User: The target is 2,5-diamino-6-ribosylamino-4(3H)-pyrimidinone 5'-phosphate reductase from Methanomethylovorans.

Target sequence: MEGIKVRMHNAISLDGSILHFEPDLRQFYQLSAVFNADMVLVGSNTAKTGIEMFYPAIPKEESADFIKPLDKSQHCLPWIIPDSKGILKDVLHVLRRYEHCRDIIVLLTEKTPVSYIKYLEEREYDHHVVGHDHVDLRKALELVSQRYGARTIVTDAGATLNCQLLEQRLVDEISLLVSPVIVGDISVNLFTKLHSPKGGLKLELVKQEVLENDCIWLLYRVRYEQ

Starting nanobody, numbered sequentially along the chain: EVQLVESGGRLVRTGGSLRLSCAASGFTSSSFTMGWFRQAPGKEREVVAAINRKGDVTWHADSVKGRFTISRDNAKNTVYLQMNSLKPEDTAVYYCAAVGKGERLKRDVIYWGQGTQVTVSS

In silico complex, binder last:
């Protein structure tokens, strides 16, 4: 079976932060579209932080939020979210309504609370159990390939999920939209949780481009050791 | 293999009522999410109503709310659209749509019927 291709795609500050600056979302999604990805793998903490930053009050659910979307845009992708603990309970409708989200597939574990599973079922979110205590990322990618026909996945995740993917050798490419901002001491570094080999994880430059608003786009291929 | 067959479209006077039916076959599992769309001449197809797999949650577009009611009979794999207080602007081809998994596809896709014409005369 041919493998699935996984590309990390993150907006970062010049000093590597994924938080505490305003990313250029227009260019971010424009670059994501060029990848011709089938699905987006989104970290649950990344999603929750994004909601909290932009929605001081969570909109109430409406009848449409309890029905699987029938109006499918070909210009946005379905999102895959590992959320075994259910931190997105009661806020998934905000994401499902978002213009860049076609629908949401939730990845769970055998430890996932029954109340979260019921919440997903009542609202017709696709969900799959992949792992016991933690989402098994390799099996999750295999499942998504088999069940949804996905061949190329782009990630929109924070340090925890991306570093786990890298440590398991599941990331093929790293795409960075670098904003001309230094966040400083409150920075939350994209790679801070990576346990890398001696000398660091090596990369090969594939492409670079200067974009609008003094942003730089960098695309690297990951070179895993034998 | 997956088929959605609409029926019940016809000519009806303004203020009249009409019931559309859509029979579904060829899905590998029991329930699937269903809805009705319509396309008036020269316009884009638009969603009119939707119903969840169990049949207990419905949604209707503002333009038809209070006049149209979607329902389903899961024992017959059939969805209905009851259309009351019909107006000339309701004139369109009505399409049944479903999201589910067929025998050969493992992912959710949208399946469409062939459509049924509804014409509302003044």
């Amino acid at each position: 079976m041919e493998g699935i291709k996984v590309r990390m795609h993150n907006a970062i500050s010049l000093d590597g932060s994924i938080l505490h600056f305003e990313p250029d979302l227009r260019q971010f999604y424009q670059l994501s579209a060029v990848f011709n990805a089938d699905m987006v793998l989104v970290g649950s903490n990344t999603a929750k932080t994004g909601i909290e930053m932009f929605y001081p009050a969570i909109p109430k659910e409406e009848s449409a939020d309890f029905i699987k979307p029938l109006d499918k845009s070909q210009h946005c992708l379905p999102w895959i979210i590992p959320d075994s603990k259910g931190i997105l309970k009661d806020v998934l409708h905000v994401l499902r309504r978002y213009e860049h989200c076609r629908d949401i597939i939730v990845l769970l574990t055998e430890k996932t609370p029954v109340s979260y599973i019921k919440y997903l079922e009542e609202r017709e979110y696709d969900h799959h159990v992949v792992g016991h205590d933690h989402v098994d990322l390799r099996k999750a990618l295999e499942l998504v390939s088999q069940r949804y026909g996905a061949r190329t996945i782009v990630t929109d995740a924070g340090a925890t999920l991306n570093c786990q993917l890298l440590e398991q050798r599941l990331v093929d490419e790293i795409s960075l939209l670098v904003s001309p901002v230094i966040v400083g001491d409150i920075s939350v570094n994209l790679f801070t949780k990576l346990h890398s080999p001696k000398g660091g994880l090596k990369l090969e430059l594939v492409k670079q481009e200067v974009l609008e608003n003094d942003c730089i786009w960098l695309l690297y291929r990951v070179r895993y050791e034998q | 293999e997956v088929q959605l067959v609409e029926s019940g479209g016809r000519l009806v006077r303004t203020g009249g009522s009409l019931r559309l039916s859509c029979a579904a076959s060829g899905f590998t599992s029991s329930s699937f999410t269903m809805g009705w769309f319509r396309q008036a001449p020269g316009k884009e197809r638009e969603v009119v109503a939707a119903i969840n797999r169990k049949g207990d949650v419905t949604w209707h577009a503002d333009s038809v709310k209070g006049r149209f009611t979607i329902s389903r009979d899961n024992a017959k794999n059939t969805v209905y659209l009851q259309m009351n207080s019909l107006k000339p602007e309701d004139t369109a081809v009505y399409y049944c749509a479903a999201v589910g998994k067929g025998e050969r596809l493992k992912r959710d896709v949208i399946y469409w019927g062939q459509g049924t014409q509804v014409t509302v005369s003044s």

All structures and outcomes here are computed predictions, with no binding measurements behind them.

What does G35M+W59Y do in the first round?

Reply: The binder's G35, in CDR1, grazes target L70, and its W59, in CDR2, rests against target A64. The pair is predicted to be severely damaging. No reliable complex emerges, so the starting sequence remains the working design. Methionine may crowd a space that suits glycine, but either mutation could be responsible.

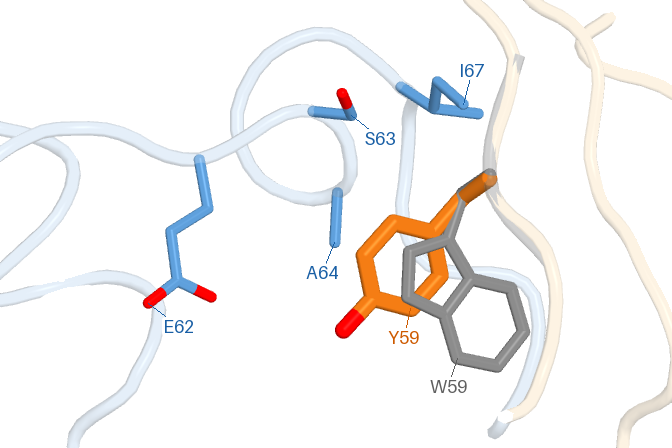
W59Y laid onto the earlier pose near target E62, S63, A64 and I67, with the old side chain gray, the new one orange and target residues blue. Dashes in these pictures mark polar contacts in a single prediction; some don't hold up in repeat predictions, and the text doesn't count them.

User: What about W59Y+A98Y+D108K?

Reply: Binder W59 contacts target A64. In CDR3, A98 brushes target L70, while D108 forms a salt bridge with target K68 and lies near the target's acidic D126. This variant ranks far lower and cannot be placed with confidence. Lysine at 108 would turn attraction to K68 into repulsion, although the tyrosines may also contribute.

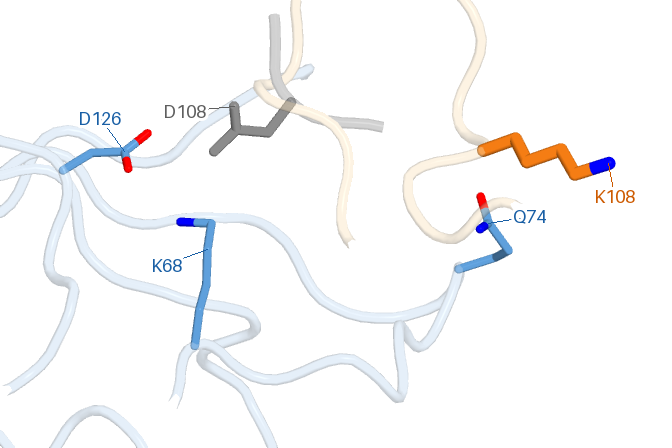
D108K laid onto the earlier pose, with target K68, Q74 and D126.

User: How does A50F+D108W+I110D fare?

Reply: A50 in CDR2 sits against target I67, D108 pairs with target K68, and I110 in CDR3 leans on target L70 and K72. Together the mutations are expected to hurt badly. There is no dependable pose to inspect, but added bulk, a missing salt bridge and a charge beside leucine are all plausible costs.

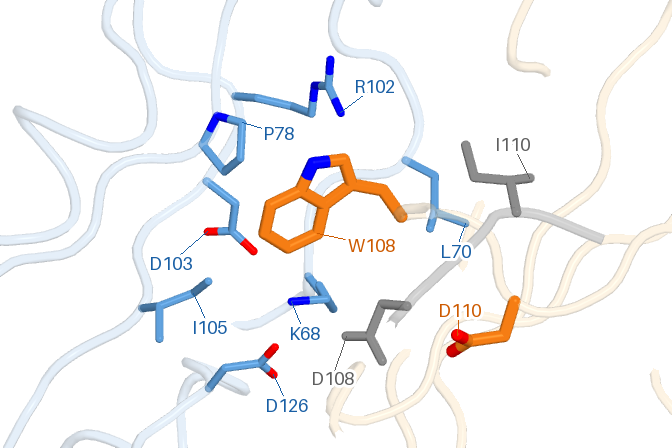
D108W+I110D, with target K68, L70, P78, R102, D103, I105 and D126.

User: And R107T alone?

Reply: R107 in CDR3 lies against target Y148, and its backbone hydrogen-bonds to that of target R147. The mutation is predicted to be advantageous and enters the working design. Threonine makes no lasting target contact, but binder K101 is no longer close to target R147. The benefit may come from less crowding of positive charges.

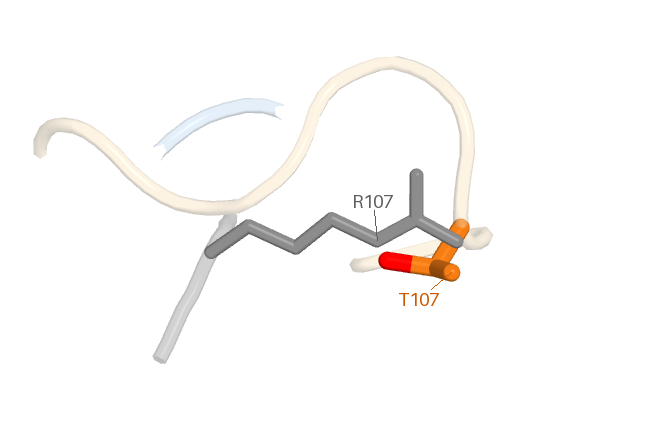
R107T with the old binder laid onto the new pose and no target residue near enough to draw.

User: What happens with V99R+K101Y+G102S on top of that?

Reply: All three are in CDR3. V99 contacts target K68 and L70, K101 skims target D126, and the backbone of G102 hydrogen-bonds to target R147. The modelled interaction gets stronger, and all three are carried forward.

Binder R99 keeps valine's packing and adds a hydrogen bond to the target's P69 backbone. Binder Y101 lies against target R147 and Y148 and hydrogen-bonds to the R147 backbone, while binder S102 has no persistent contact. Arginine and tyrosine can each combine packing with a polar tip, which may explain the gain, though no mutation can be credited separately.

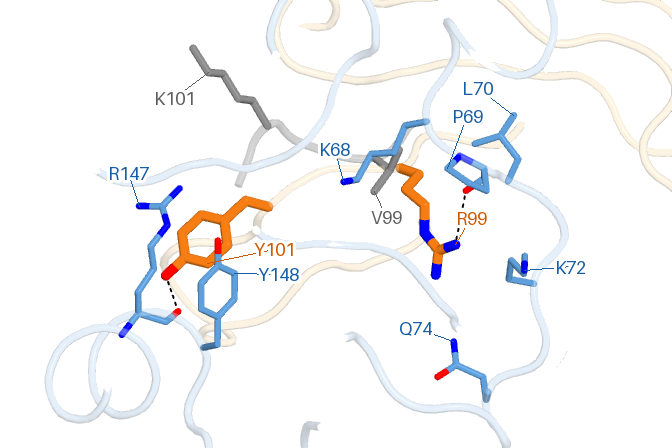
V99R+K101Y, with target K68, P69, L70, K72, Q74, R147 and Y148.

User: Round six is R99E+D108E. What is predicted?

Reply: Binder R99 contacts the target's K68 to L70 stretch, and binder D108 pairs with K68. The change is predicted to be tolerated, ranking about level, so the working design stays as it is.

Binder E99 keeps the packing but loses the bond to target P69. Binder E108 switches its salt bridge to target R147 and contacts target Y148. The binder's T107 and E108 now bond to the R147 backbone, while its Y101 loses that bond and its Y148 contact. Gains and losses seem to cancel.

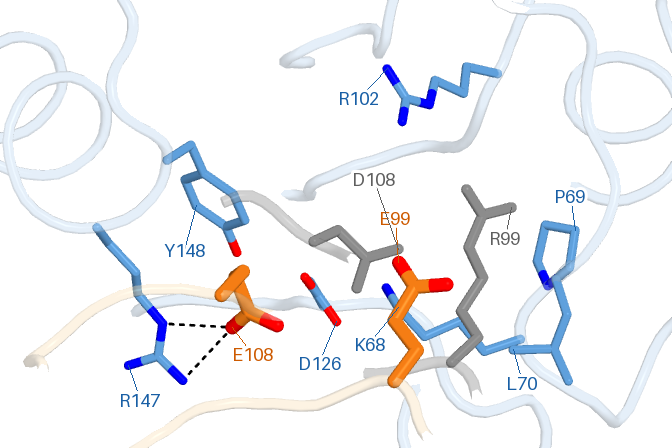
R99E+D108E, with target K68, P69, L70, R102, D126, R147 and Y148.

User: What does T58Y do?

Reply: T58 in CDR2 has only glancing contact with target S63 and I67. The variant is predicted to bind much more weakly and is set aside. Tyrosine touches the same residues just as lightly, so the contacts do not explain the drop.

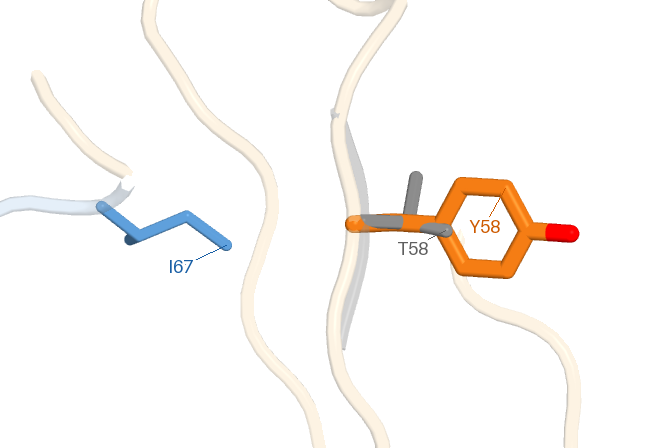
T58Y beside target I67.

User: How about I51L+D108Q?

Reply: I51 in CDR2 just reaches target I67, and D108 supplies the salt bridge to target K68. This pair ranks lower than the working design. Leucine touches I67 just as lightly, while glutamine contacts target Y148 and makes a backbone bond with target R147. The binder's R99 and Y101 lose their hydrogen bonds to the target. Unlike glutamate, glutamine cannot form a replacement salt bridge, which suggests that the charge matters, although I51L may share the blame.

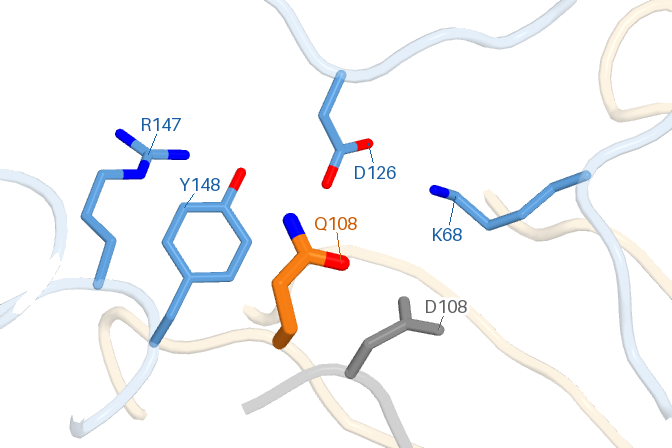
D108Q, with target K68, D126, R147 and Y148.

User: And R99Y?

Reply: Binder R99 rests on target K68 and L70 and bonds to the P69 backbone. With tyrosine the modelled interaction gets weaker, so arginine stays. The ring contacts all three residues but lacks the hydrogen bond. That loss may matter, though the R99E+D108E variant loses it too and holds level, so the ring's shape could also be a factor.

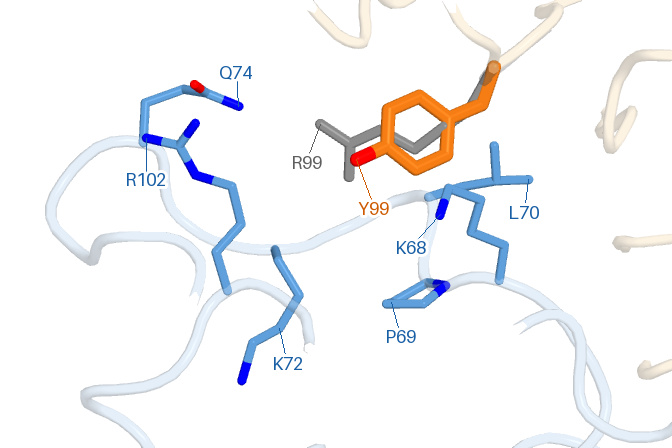
R99Y, with target K68, P69, L70, K72, Q74 and R102.

User: What comes of A50I+I51Y?

Reply: Both CDR2 residues meet target I67, A50 closely and I51 only marginally. The combination is expected to hurt greatly and is not kept. Binder I50 reaches target I67 and L70, while binder Y51 has no stable contact. The binder also loses the R53 salt bridge to target E124 and the R99 packing against target K68. The extra bulk probably shifts how the surfaces meet.

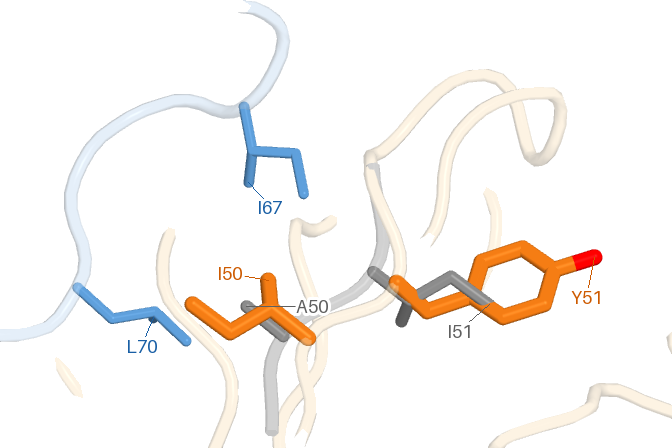
A50I+I51Y, with target I67 and L70.

User: What is the effect of N52L?

Reply: N52 in CDR2 lightly touches target F66, I67 and E124. Leucine is predicted to be highly damaging, leaving no trustworthy pose, so asparagine stays. A nonpolar side chain may be a poor neighbor for the charged E124, or asparagine may help shape the binder's loop.

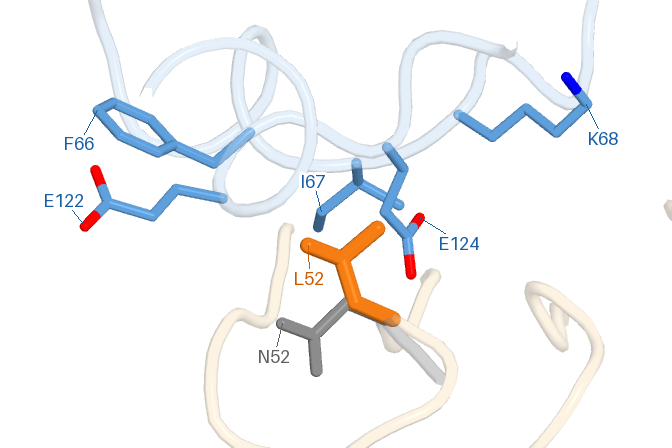
N52L laid onto the earlier pose, with target F66, I67, K68, E122 and E124.

User: How does R53Y+V57L compare?

Reply: In CDR2, R53 holds target E124 through packing, a backbone hydrogen bond and a salt bridge, and V57 lies against target I67. The variant ranks far below the working design. Tyrosine retains the packing and backbone bond but cannot form the salt bridge, and leucine contacts target F66 in place of I67. The lost charge pair is a likely cost, though the altered packing could matter too.

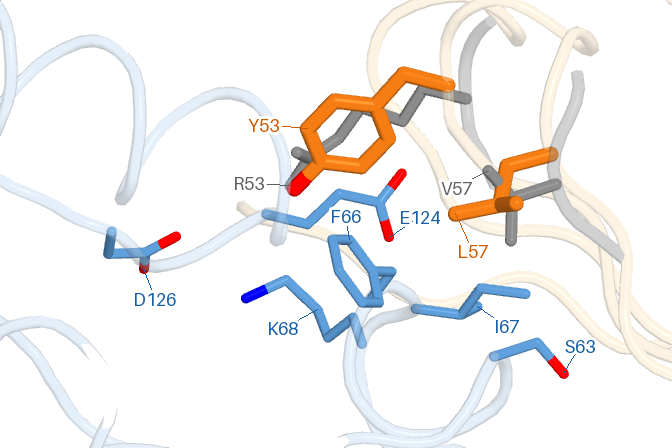
R53Y+V57L, with target S63, F66, I67, K68, E124 and D126.

User: What about S29F+T107A?

Reply: S29 in CDR1 has no consistent target contact, and T107 in CDR3 grazes target R147 and Y148. This variant is predicted to bind more tightly and becomes the working design. Phenylalanine likewise finds no steady partner, alanine only brushes R147, and binder D108 now lies near the target's acidic D103. These contacts do not account for the improvement, and either mutation could be its source.

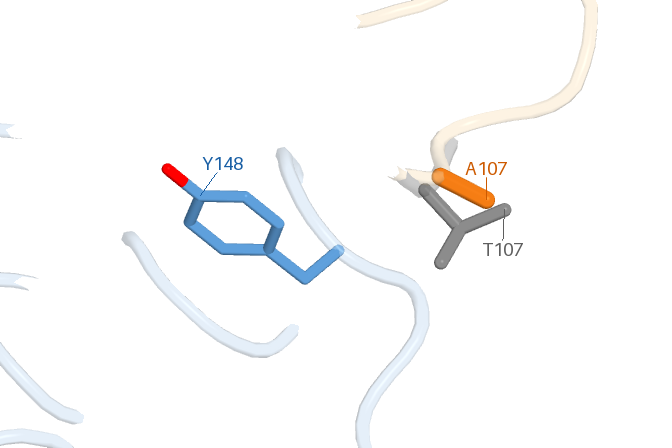
T107A near target Y148.

User: What does N52V do in that design?

Reply: Here binder N52 rests against target E124. The modelled interaction gets much weaker, and the mutation is dropped. Valine contacts target I67 and E124, but the binder loses contacts from V47 to target D71, V57 to target I67 and T58 to target S63. Its R99 also approaches the target's positive R102. Taken with N52L, this suggests that position 52 needs asparagine's polarity or shape.

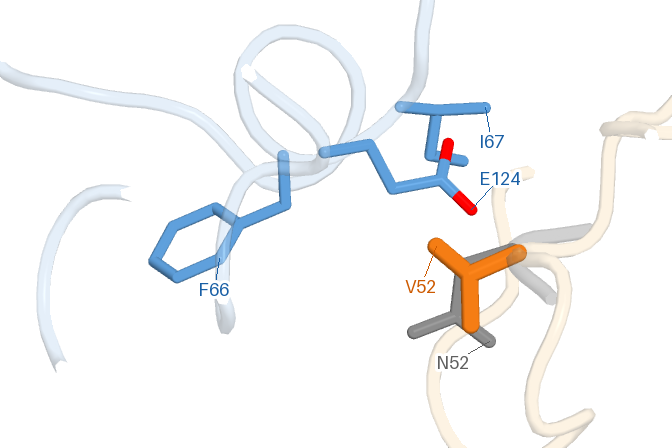
N52V, with target F66, I67 and E124.

User: And T33V+Y101W?

Reply: T33 in CDR1 contacts target K68 and L70 and hydrogen-bonds to target E124. Binder Y101 lies against target R147 and Y148 and bonds to the R147 backbone. The variant is predicted to bind far more weakly, so the working design stands. Valine keeps the packing and adds target I67 but loses the E124 bond, while tryptophan retains only packing against R147. Each mutation removes a hydroxyl and a hydrogen bond, a plausible cause, though their effects cannot be separated.

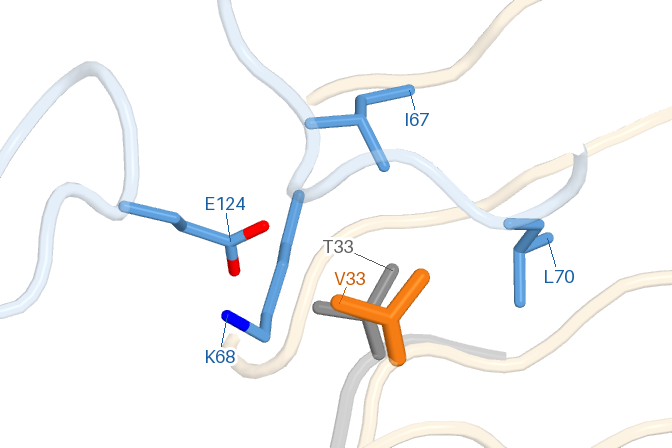
T33V, with target I67, K68, L70 and E124.

User: Which design ranks highest overall?

Reply: The working design from round thirteen ranks far higher than the start, from which it differs by S29F+V99R+K101Y+G102S+R107A.

Its sequence is: EVQLVESGGRLVRTGGSLRLSCAASGFTFSSFTMGWFRQAPGKEREVVAAINRKGDVTWHADSVKGRFTISRDNAKNTVYLQMNSLKPEDTAVYYCAARGYSERLKADVIYWGQGTQVTVSS

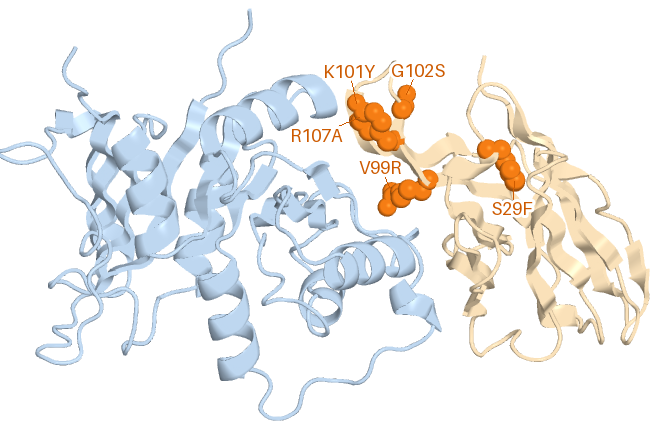
The whole final complex, with the target pale blue, the binder pale orange and side chains that differ from the start as orange spheres.

User: What does this target want from a binder?

Reply: The predictions favor close packing around the target's I67 to D71 loop, with polar anchors at target E124 and R147. On the binder, compact A50 and V57 cover target I67, W59 meets target A64, and framework F37 and V47 cover target L70 and D71. Around target E124, the favored binder residues are a hydroxyl-bearing T33, a small polar N52 and a positive R53.

In CDR3, the predictions favor R99 and Y101, which both pack and hydrogen-bond to the target's backbone, along with a small neutral residue at 107. They also favor an acid at 108 to pair with target K68 or R147, and glutamates at 99 and 108 together are tolerated.

They disfavor hydrophobic replacements at binder position 52 and tyrosine at 58 or 99. On the less direct evidence of combined mutations, they also argue against extra bulk at 35, 50, 51 and 98, losing the charge at 53 or 108, and removing the hydroxyls at 33 and 101. In these models, trading a hydrogen bond or salt bridge for more nonpolar surface repeatedly goes with a lower rank.